# Nanobody mutations against a Methylobacterium DUF1579 protein

The target is a DUF1579 domain-containing protein from Methylobacterium.

Target sequence: MSSIRERLQGRWRITETGTWDSDDLDLVEPAFIAFEPNGAGEFRFVAVVAGLDCAYSQTDVGFRFQGSDEGDEVFGEGWAEADGADTIHGEIAFWNGDETTFKARRWPRS

Starting nanobody, numbered sequentially: QLQLVESGGGLVQAGGSMRLSCAASGTFFILEMGWHRQAPGKQRELVARIRLSKTIFDDSVKGRFTISRDNTKNTVYLQMNSLKVEDTAVYYCAAETIPEEPSVDYQEYWGQGTQVTVSS

Modelled complex:
Amino acid sequence: MSSIRERLQGRWRITETGTWDSDDLDLVEPAFIAFEPNGAGEFRFVAVVAGLDCAYSQTDVGFRFQGSDEGDEVFGEGWAEADGADTIHGEIAFWNGDETTFKARRWPRS
Amino acid sequence: QLQLVESGGGLVQAGGSMRLSCAASGTFFILEMGWHRQAPGKQRELVARIRLSKTIFDDSVKGRFTISRDNTKNTVYLQMNSLKVEDTAVYYCAAETIPEEPSVDYQEYWGQGTQVTVSS
Repeated sequence: MSSIRERLQGRWRITETGTWDSDDLDLVEPAFIAFEPNGAGEFRFVAVVAGLDCAYSQTDVGFRFQGSDEGDEVFGEGWAEADGADTIHGEIAFWNGDETTFKARRWPRS
Repeated sequence: QLQLVESGGGLVQAGGSMRLSCAASGTFFILEMGWHRQAPGKQRELVARIRLSKTIFDDSVKGRFTISRDNTKNTVYLQMNSLKVEDTAVYYCAAETIPEEPSVDYQEYWGQGTQVTVSS
């Protein structure tokens, strides 16, 4: 088992991006990215809702995504890597050419 | 199956420039592309890699080499400027892809290499 796969599992609160202000991130709900077993996952920020297909290297996770932005289909790719036990950073790139960096902190479910 | 084809290598004088290209065949989803090199008697080492906007360079080439990627062609380019004799090596293209089936690890692919020789 890759230790990075286990370390990245779970939900991560997106706290900043290179493109959107923090107030905009949580427009609909608190922004997050989540990595689930078997390479599944999701993210939500602003009005975007997306499902992920993930693959793990020794040091990070890469993913492709498909979802919706207020009814418009969106898709693209991204990646994330750990900054330590409780933070990650990465990038999300939309097929239309928009892209952003992001940072997130561990956000456990109760 | 992904195939990587390098081109652009050859002989160049020290202080000169050379551009390497690597094209990936197929319709795979490729997350990262990059270049490694192996000089005679040495281990293969990273030269540069690119994933979306993130680029990483070995310290020995920073400021002299640049890397770019044309995602519409799945092609990566390595621009090598101010070449030194120490840059002489076989340069290998590398790529990491997401498999079509979810939940598996990255698939890593390598080209066959292209010789770069820098003469004094």

All structures and effects on binding are computed rather than measured.

## Phe29Met and Leu31Ile

Predicted binding deteriorates after Phe29Met and Leu31Ile in the binder's CDR1. Originally, Phe29 lies against target Arg64 and Glu77, and Leu31 against target Gly62 and Glu77. The variant cannot be placed reliably, leaving the cause unclear. The starting design remains the running best.

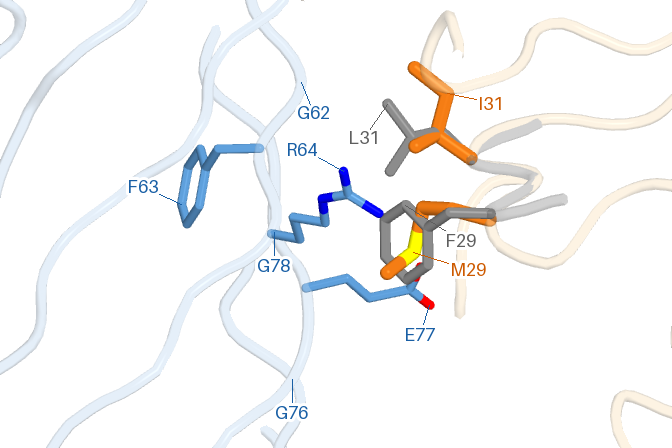
Phe29Met and Leu31Ile overlaid on the earlier pose near target Gly62, Arg64 and Glu77, with old side chains gray, new ones orange and target residues blue. Dashes in these pictures mark polar contacts in a single prediction; the text goes by what most predictions agree on, which may be fewer bonds.

## Lys54Arg

For Lys54Arg in CDR2, the computed change in binding is negligible. Both side chains rest on target Trp79 and form a salt bridge with target Glu81, suggesting that either long cation suits this site. Lys54 stays.

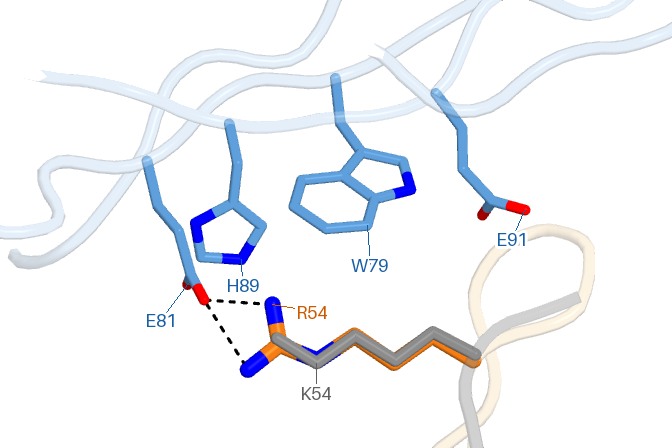
Lys54Arg beside target Trp79 and Glu81.

## Pro99Tyr

Predicted affinity following Pro99Tyr in CDR3 turns out lower. Pro99 only grazes target Ala55 and Arg64, and the variant's pose is uncertain. Proline, which is retained, may matter by restraining the loop.

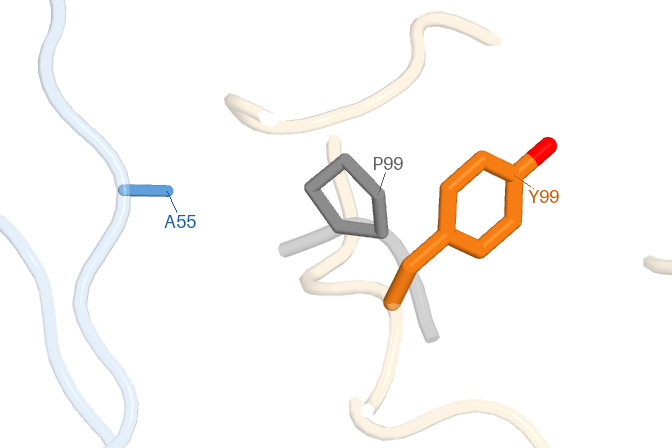
Pro99Tyr beside target Ala55.

## Arg51Glu and Ile98Met

Modelling suggests that Arg51Glu in CDR2 with Ile98Met in CDR3 hinders recognition. Arg51 pairs with target Asp60 and leans on target Trp79, while Ile98 contacts target Ala55 and Phe63. Glutamate might repel Asp60, but no dependable pose emerges and neither mutation is isolated. Both are dropped.

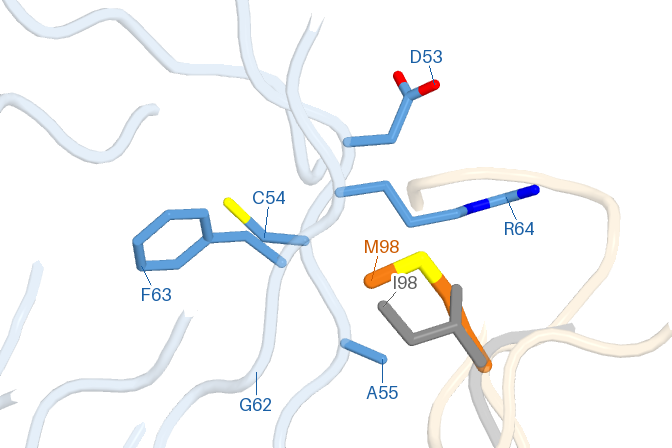
Ile98Met near target Ala55 and Phe63.

## Val104Phe

With Val104Phe in CDR3, the nanobody is expected to bind about as before. Valine makes only glancing contact, whereas phenylalanine meets target Arg5, Asn38 and Gly39 and shares a backbone hydrogen bond with target Tyr56. The added contact brings no evident benefit, and Val104 stays.

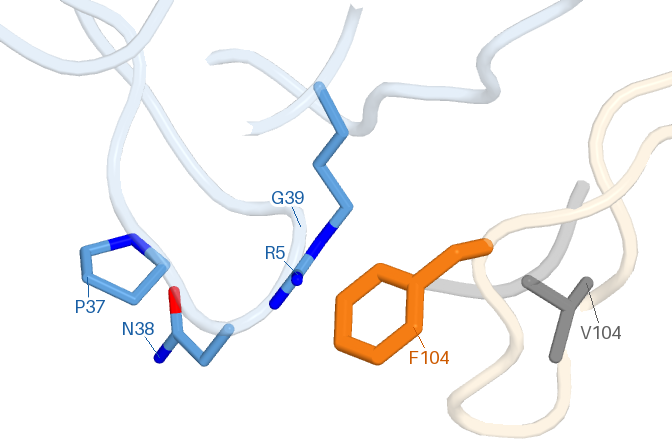
Val104Phe near target Arg5, Asn38 and Gly39.

## Phe28Gly and Ile98Leu

Predicted binding improves greatly after Phe28Gly in CDR1 and Ile98Leu. Position 28 has no persistent target contact in either form. Position 98 shifts from target Ala55 and Phe63 to Asp53, Cys54 and Arg64, and binder Leu31, Pro99 and Val104 gain packing. Leucine's branching may fit these target strands better, or glycine may relax CDR1. The pair enters the running best.

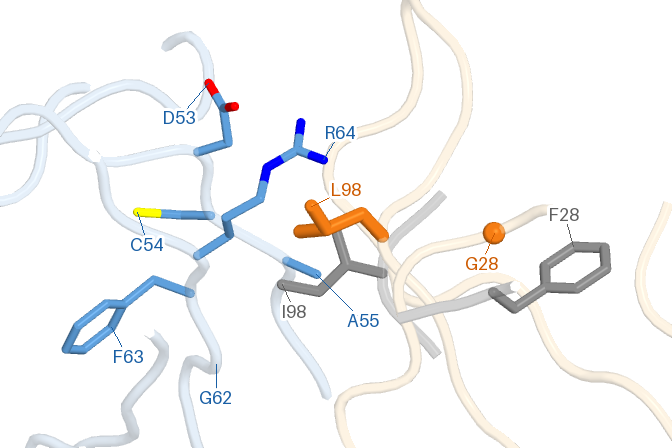
Ile98Leu and Phe28Gly, with target Asp53, Cys54 and Arg64.

## Arg51Ile and Leu98Arg

For Arg51Ile with Leu98Arg, the computed change in binding is a large decrease. Isoleucine cannot keep the salt bridge to target Asp60, and arginine brings positive charge where leucine touched target Arg64. Repulsion is plausible, though the variant has no reliable pose. Neither mutation is kept.

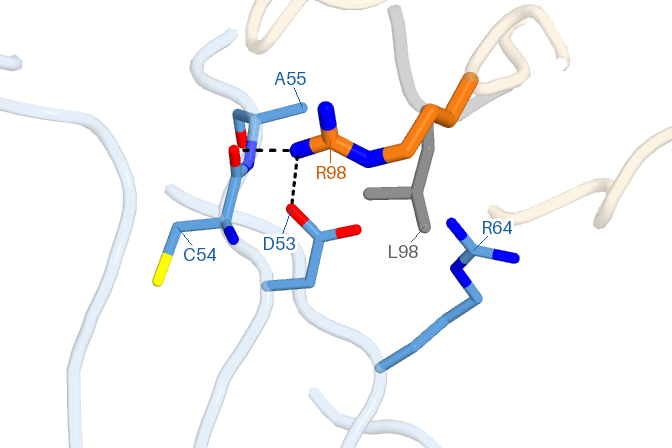
Leu98Arg near target Asp53, Cys54 and Arg64.

## Tyr106Val

Predicted affinity following Tyr106Val in CDR3 turns out higher. Valine gives up hydrogen bonds to target Asp60 and Gly62 but preserves packing along target Ala55, Tyr56 and Ser57 and the backbone bond to Tyr56. Binder Leu98 replaces Pro99 against Ala55. A compact, β-branched residue may suit this strand pairing, and Val106 joins the running best.

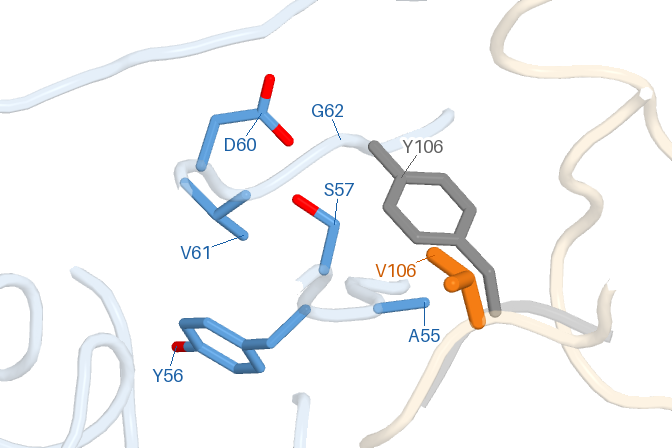
Tyr106Val beside target Ala55, Tyr56, Ser57 and Asp60.

## Arg51Ile and Val106Tyr

Modelling suggests that Arg51Ile with Val106Tyr hinders recognition. Position 51 keeps target Trp79 but loses salt bridges to target Asp60 and Glu81, although binder Lys54 picks up Asp60. Position 106 loses target Ala55 and the backbone bond to target Tyr56. Undoing the favorable valine probably contributes, and the pair is dropped.

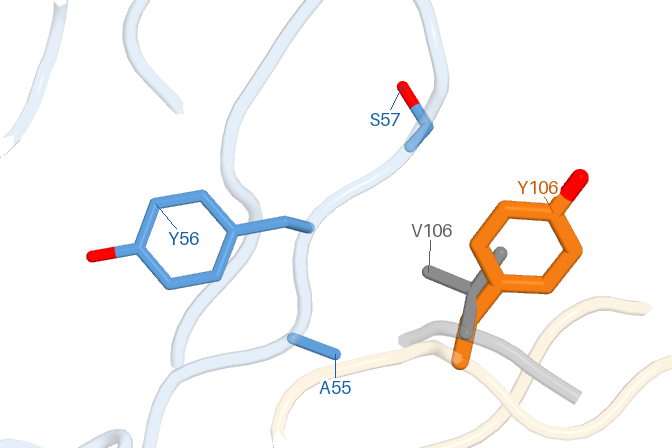
Val106Tyr beside target Ala55, Tyr56 and Ser57.

## Lys54Ser

With Lys54Ser, the nanobody is expected to bind far more loosely. Serine hydrogen-bonds to target Glu91 but loses the packing on target Trp79 and the salt bridge to target Glu81, while CDR1 contacts rearrange. Given the tolerance for arginine, length and positive charge appear important. Lys54 stays.

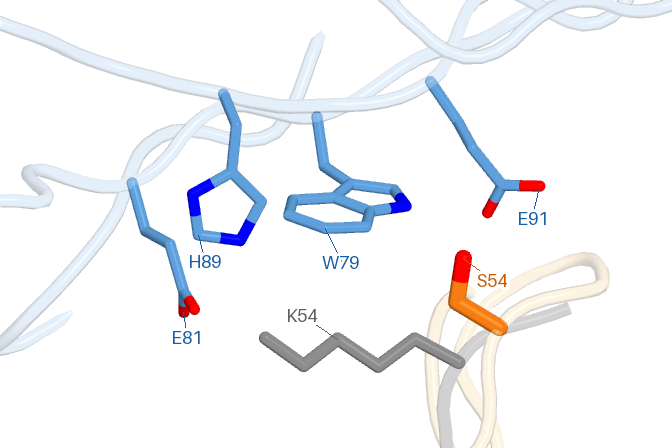
Lys54Ser near target Trp79, Glu81 and Glu91.

## Arg51Met and Val104Glu

Predicted binding remains comparable after Arg51Met and Val104Glu. Methionine still touches target Asp60 and Trp79, without arginine's salt bridges. Glutamate adds a salt bridge to target Arg5 and hydrogen bonds to target Gln9, Asn38 and Gly39. The effects may cancel or each be small, and neither mutation is kept.

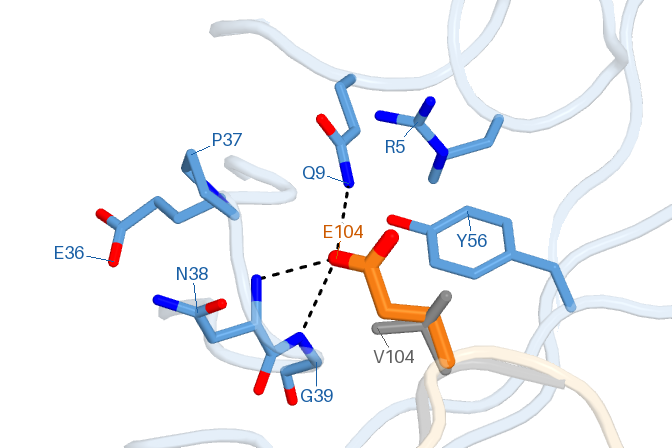
Val104Glu near target Arg5, Gln9, Asn38 and Gly39.

## Leu52Gln and Asp105Val

For Leu52Gln in CDR2 with Asp105Val in CDR3, the computed change in binding is a decrease. Glutamine retains contact with target Glu77, Trp79, Glu91 and Ala93, and trades packing on target Gly78 for a hydrogen bond. Position 105 loses a marginal contact with target Arg5. Burying a polar amide or removing the acid could be responsible. Both mutations are dropped.

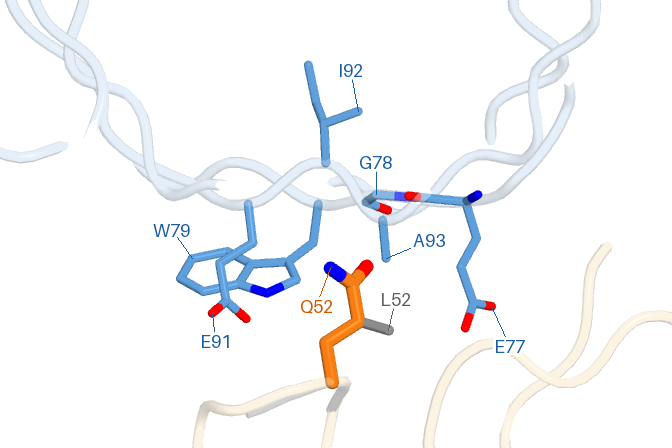
Leu52Gln among target Glu77, Gly78, Trp79, Glu91 and Ala93.

## Glu32Ala and Arg51Ile

Predicted affinity following Glu32Ala in CDR1 and Arg51Ile turns out higher. Alanine removes a negative charge close to target Asp60. Ile51 keeps only target Trp79, while binder Arg49 and Lys54 take over pairing with Asp60, and Arg49 also hydrogen-bonds to target Ser57. Relief of repulsion is a plausible cause, though neither mutation is tested alone. Both enter the running best.

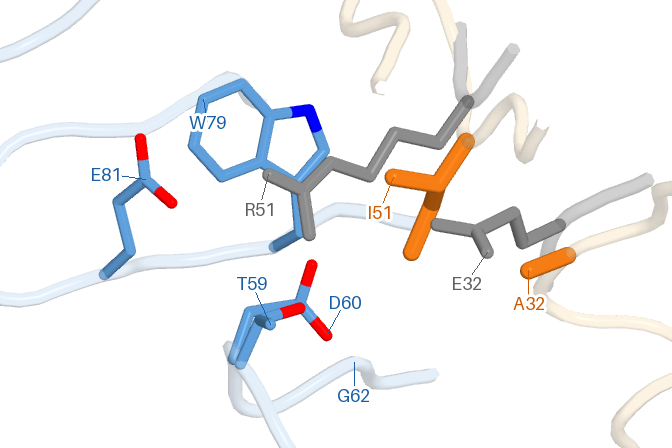
Arg51Ile and Glu32Ala near target Asp60, Trp79 and Glu81.

## Val104Glu

Modelling suggests that Val104Glu alone has little effect on recognition. Glutamate keeps valine's packing and backbone bond to target Tyr56, adding a salt bridge to target Arg5 and hydrogen bonds to target Gln9 and Asn38. The cost of shedding water may offset these gains. Val104 stays.

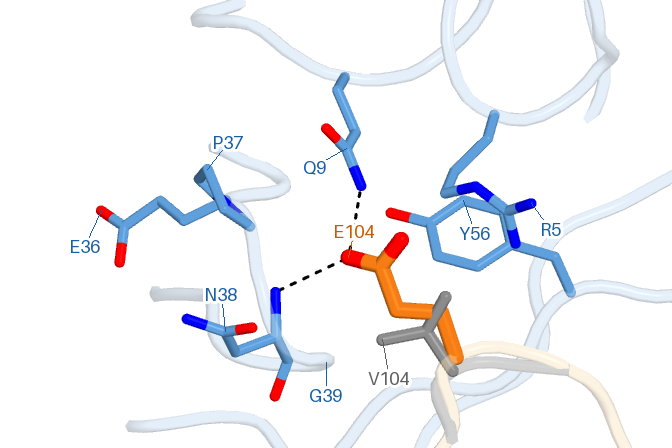
Val104Glu near target Arg5, Gln9, Asn38 and Tyr56.

## Pro99Gln

With Pro99Gln, the nanobody is expected to bind much as before. Contact with target Ala55 disappears, so neither that contact nor proline's rigidity seems essential here. The earlier tyrosine result may instead reflect bulk or the different background. Pro99 stays.

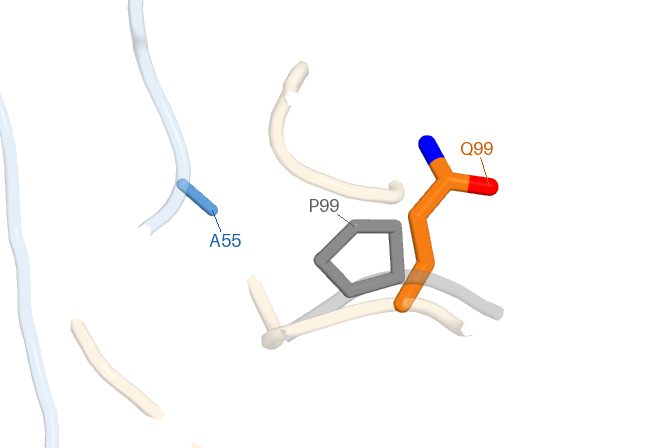
Pro99Gln beside target Ala55.

## Phe29Arg

Predicted binding remains comparable after Phe29Arg. Packing against target Arg64 and Glu77 gives way to a salt bridge with target Asp53, and the backbone of binder Ile30 bonds to Arg64. The exchange appears roughly even, and Phe29 is retained.

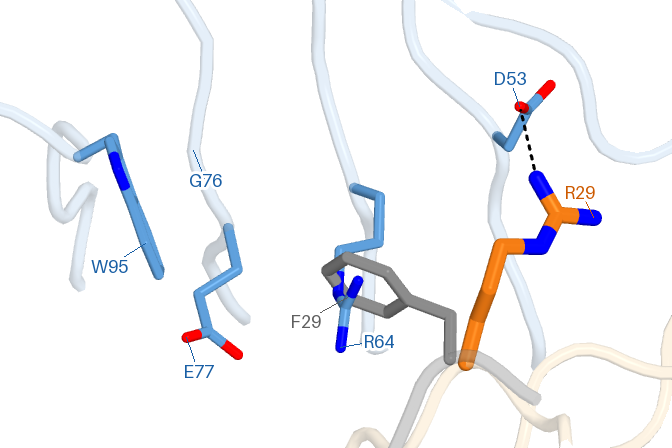
Phe29Arg near target Asp53, Arg64 and Glu77.

## Ile51Trp

For Ile51Trp, the computed change in binding is a decrease. Tryptophan reaches target Asp60 and Gly62 as well as Trp79, but binder Leu31, Arg49 and Leu52 lose contact with target Phe63, Ser57 and Gly78, respectively. The large ring probably displaces its neighbors. Ile51 stays.

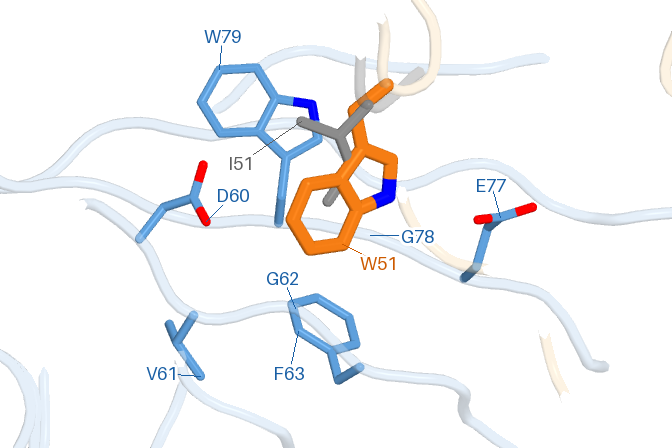
Ile51Trp near target Asp60, Gly62 and Trp79.

## Arg49Gln and Leu98Asp

Predicted affinity following Arg49Gln in CDR2 and Leu98Asp turns out much lower. Glutamine lacks the charge that paired with target Asp60, and aspartate replaces the nonpolar surface that met target Asp53, Cys54 and Arg64. Either could matter, but the variant's placement is too uncertain to interpret. Both are dropped.

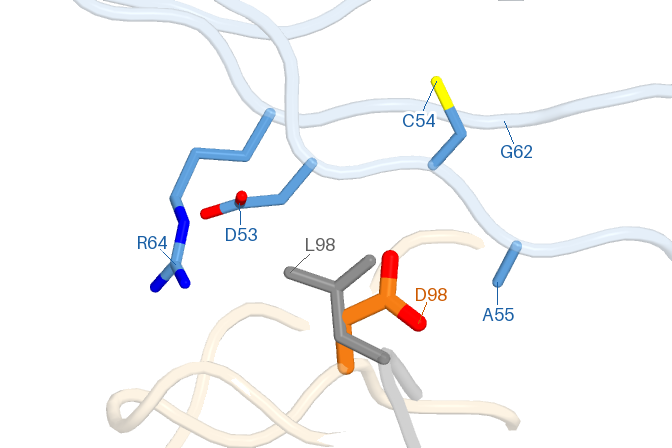
Leu98Asp overlaid on the earlier pose near target Asp53, Cys54 and Arg64.

## Phe28Gly, Glu32Ala, Arg51Ile, Ile98Leu and Tyr106Val combined

The overall best design carries these five mutations. It has a confidently modelled interface and is predicted to bind far better than the start.

Final sequence: QLQLVESGGGLVQAGGSMRLSCAASGTGFILAMGWHRQAPGKQRELVARIILSKTIFDDSVKGRFTISRDNTKNTVYLQMNSLKVEDTAVYYCAAETLPEEPSVDVQEYWGQGTQVTVSS

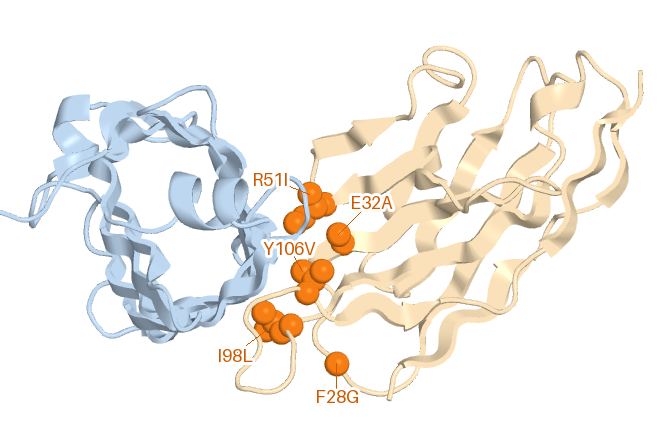
The final complex, with the target pale blue, the binder pale orange and side chains that differ from the start as orange spheres.

Around target Asp60, Trp79 and Glu81, the predictions favor positive charge beside moderately sized hydrophobic groups. On the binder, this means a long cation at 54, Arg49, Ile51 and Leu52, with no acid at 32. Binder Ser53 adds hydrogen bonds to target Glu91.

Along the target strands spanning Asp53 to Arg64, they favor binder Leu98 and a compact Val106, supported by Phe29 and Leu31. Binder positions 104 and 106 pair through their backbones with target Tyr56, and binder Asp105 pairs with target Arg5. Binder positions 29, 99 and 104 tolerate some substitution without predicted gain.

The clearest choices to avoid in the binder are serine at 54 and bulky aromatics at 51, 99 or 106. Charge at 98, an acid at 51 and glutamine at 49 or 52 also look unfavorable, though only on the evidence of paired mutations.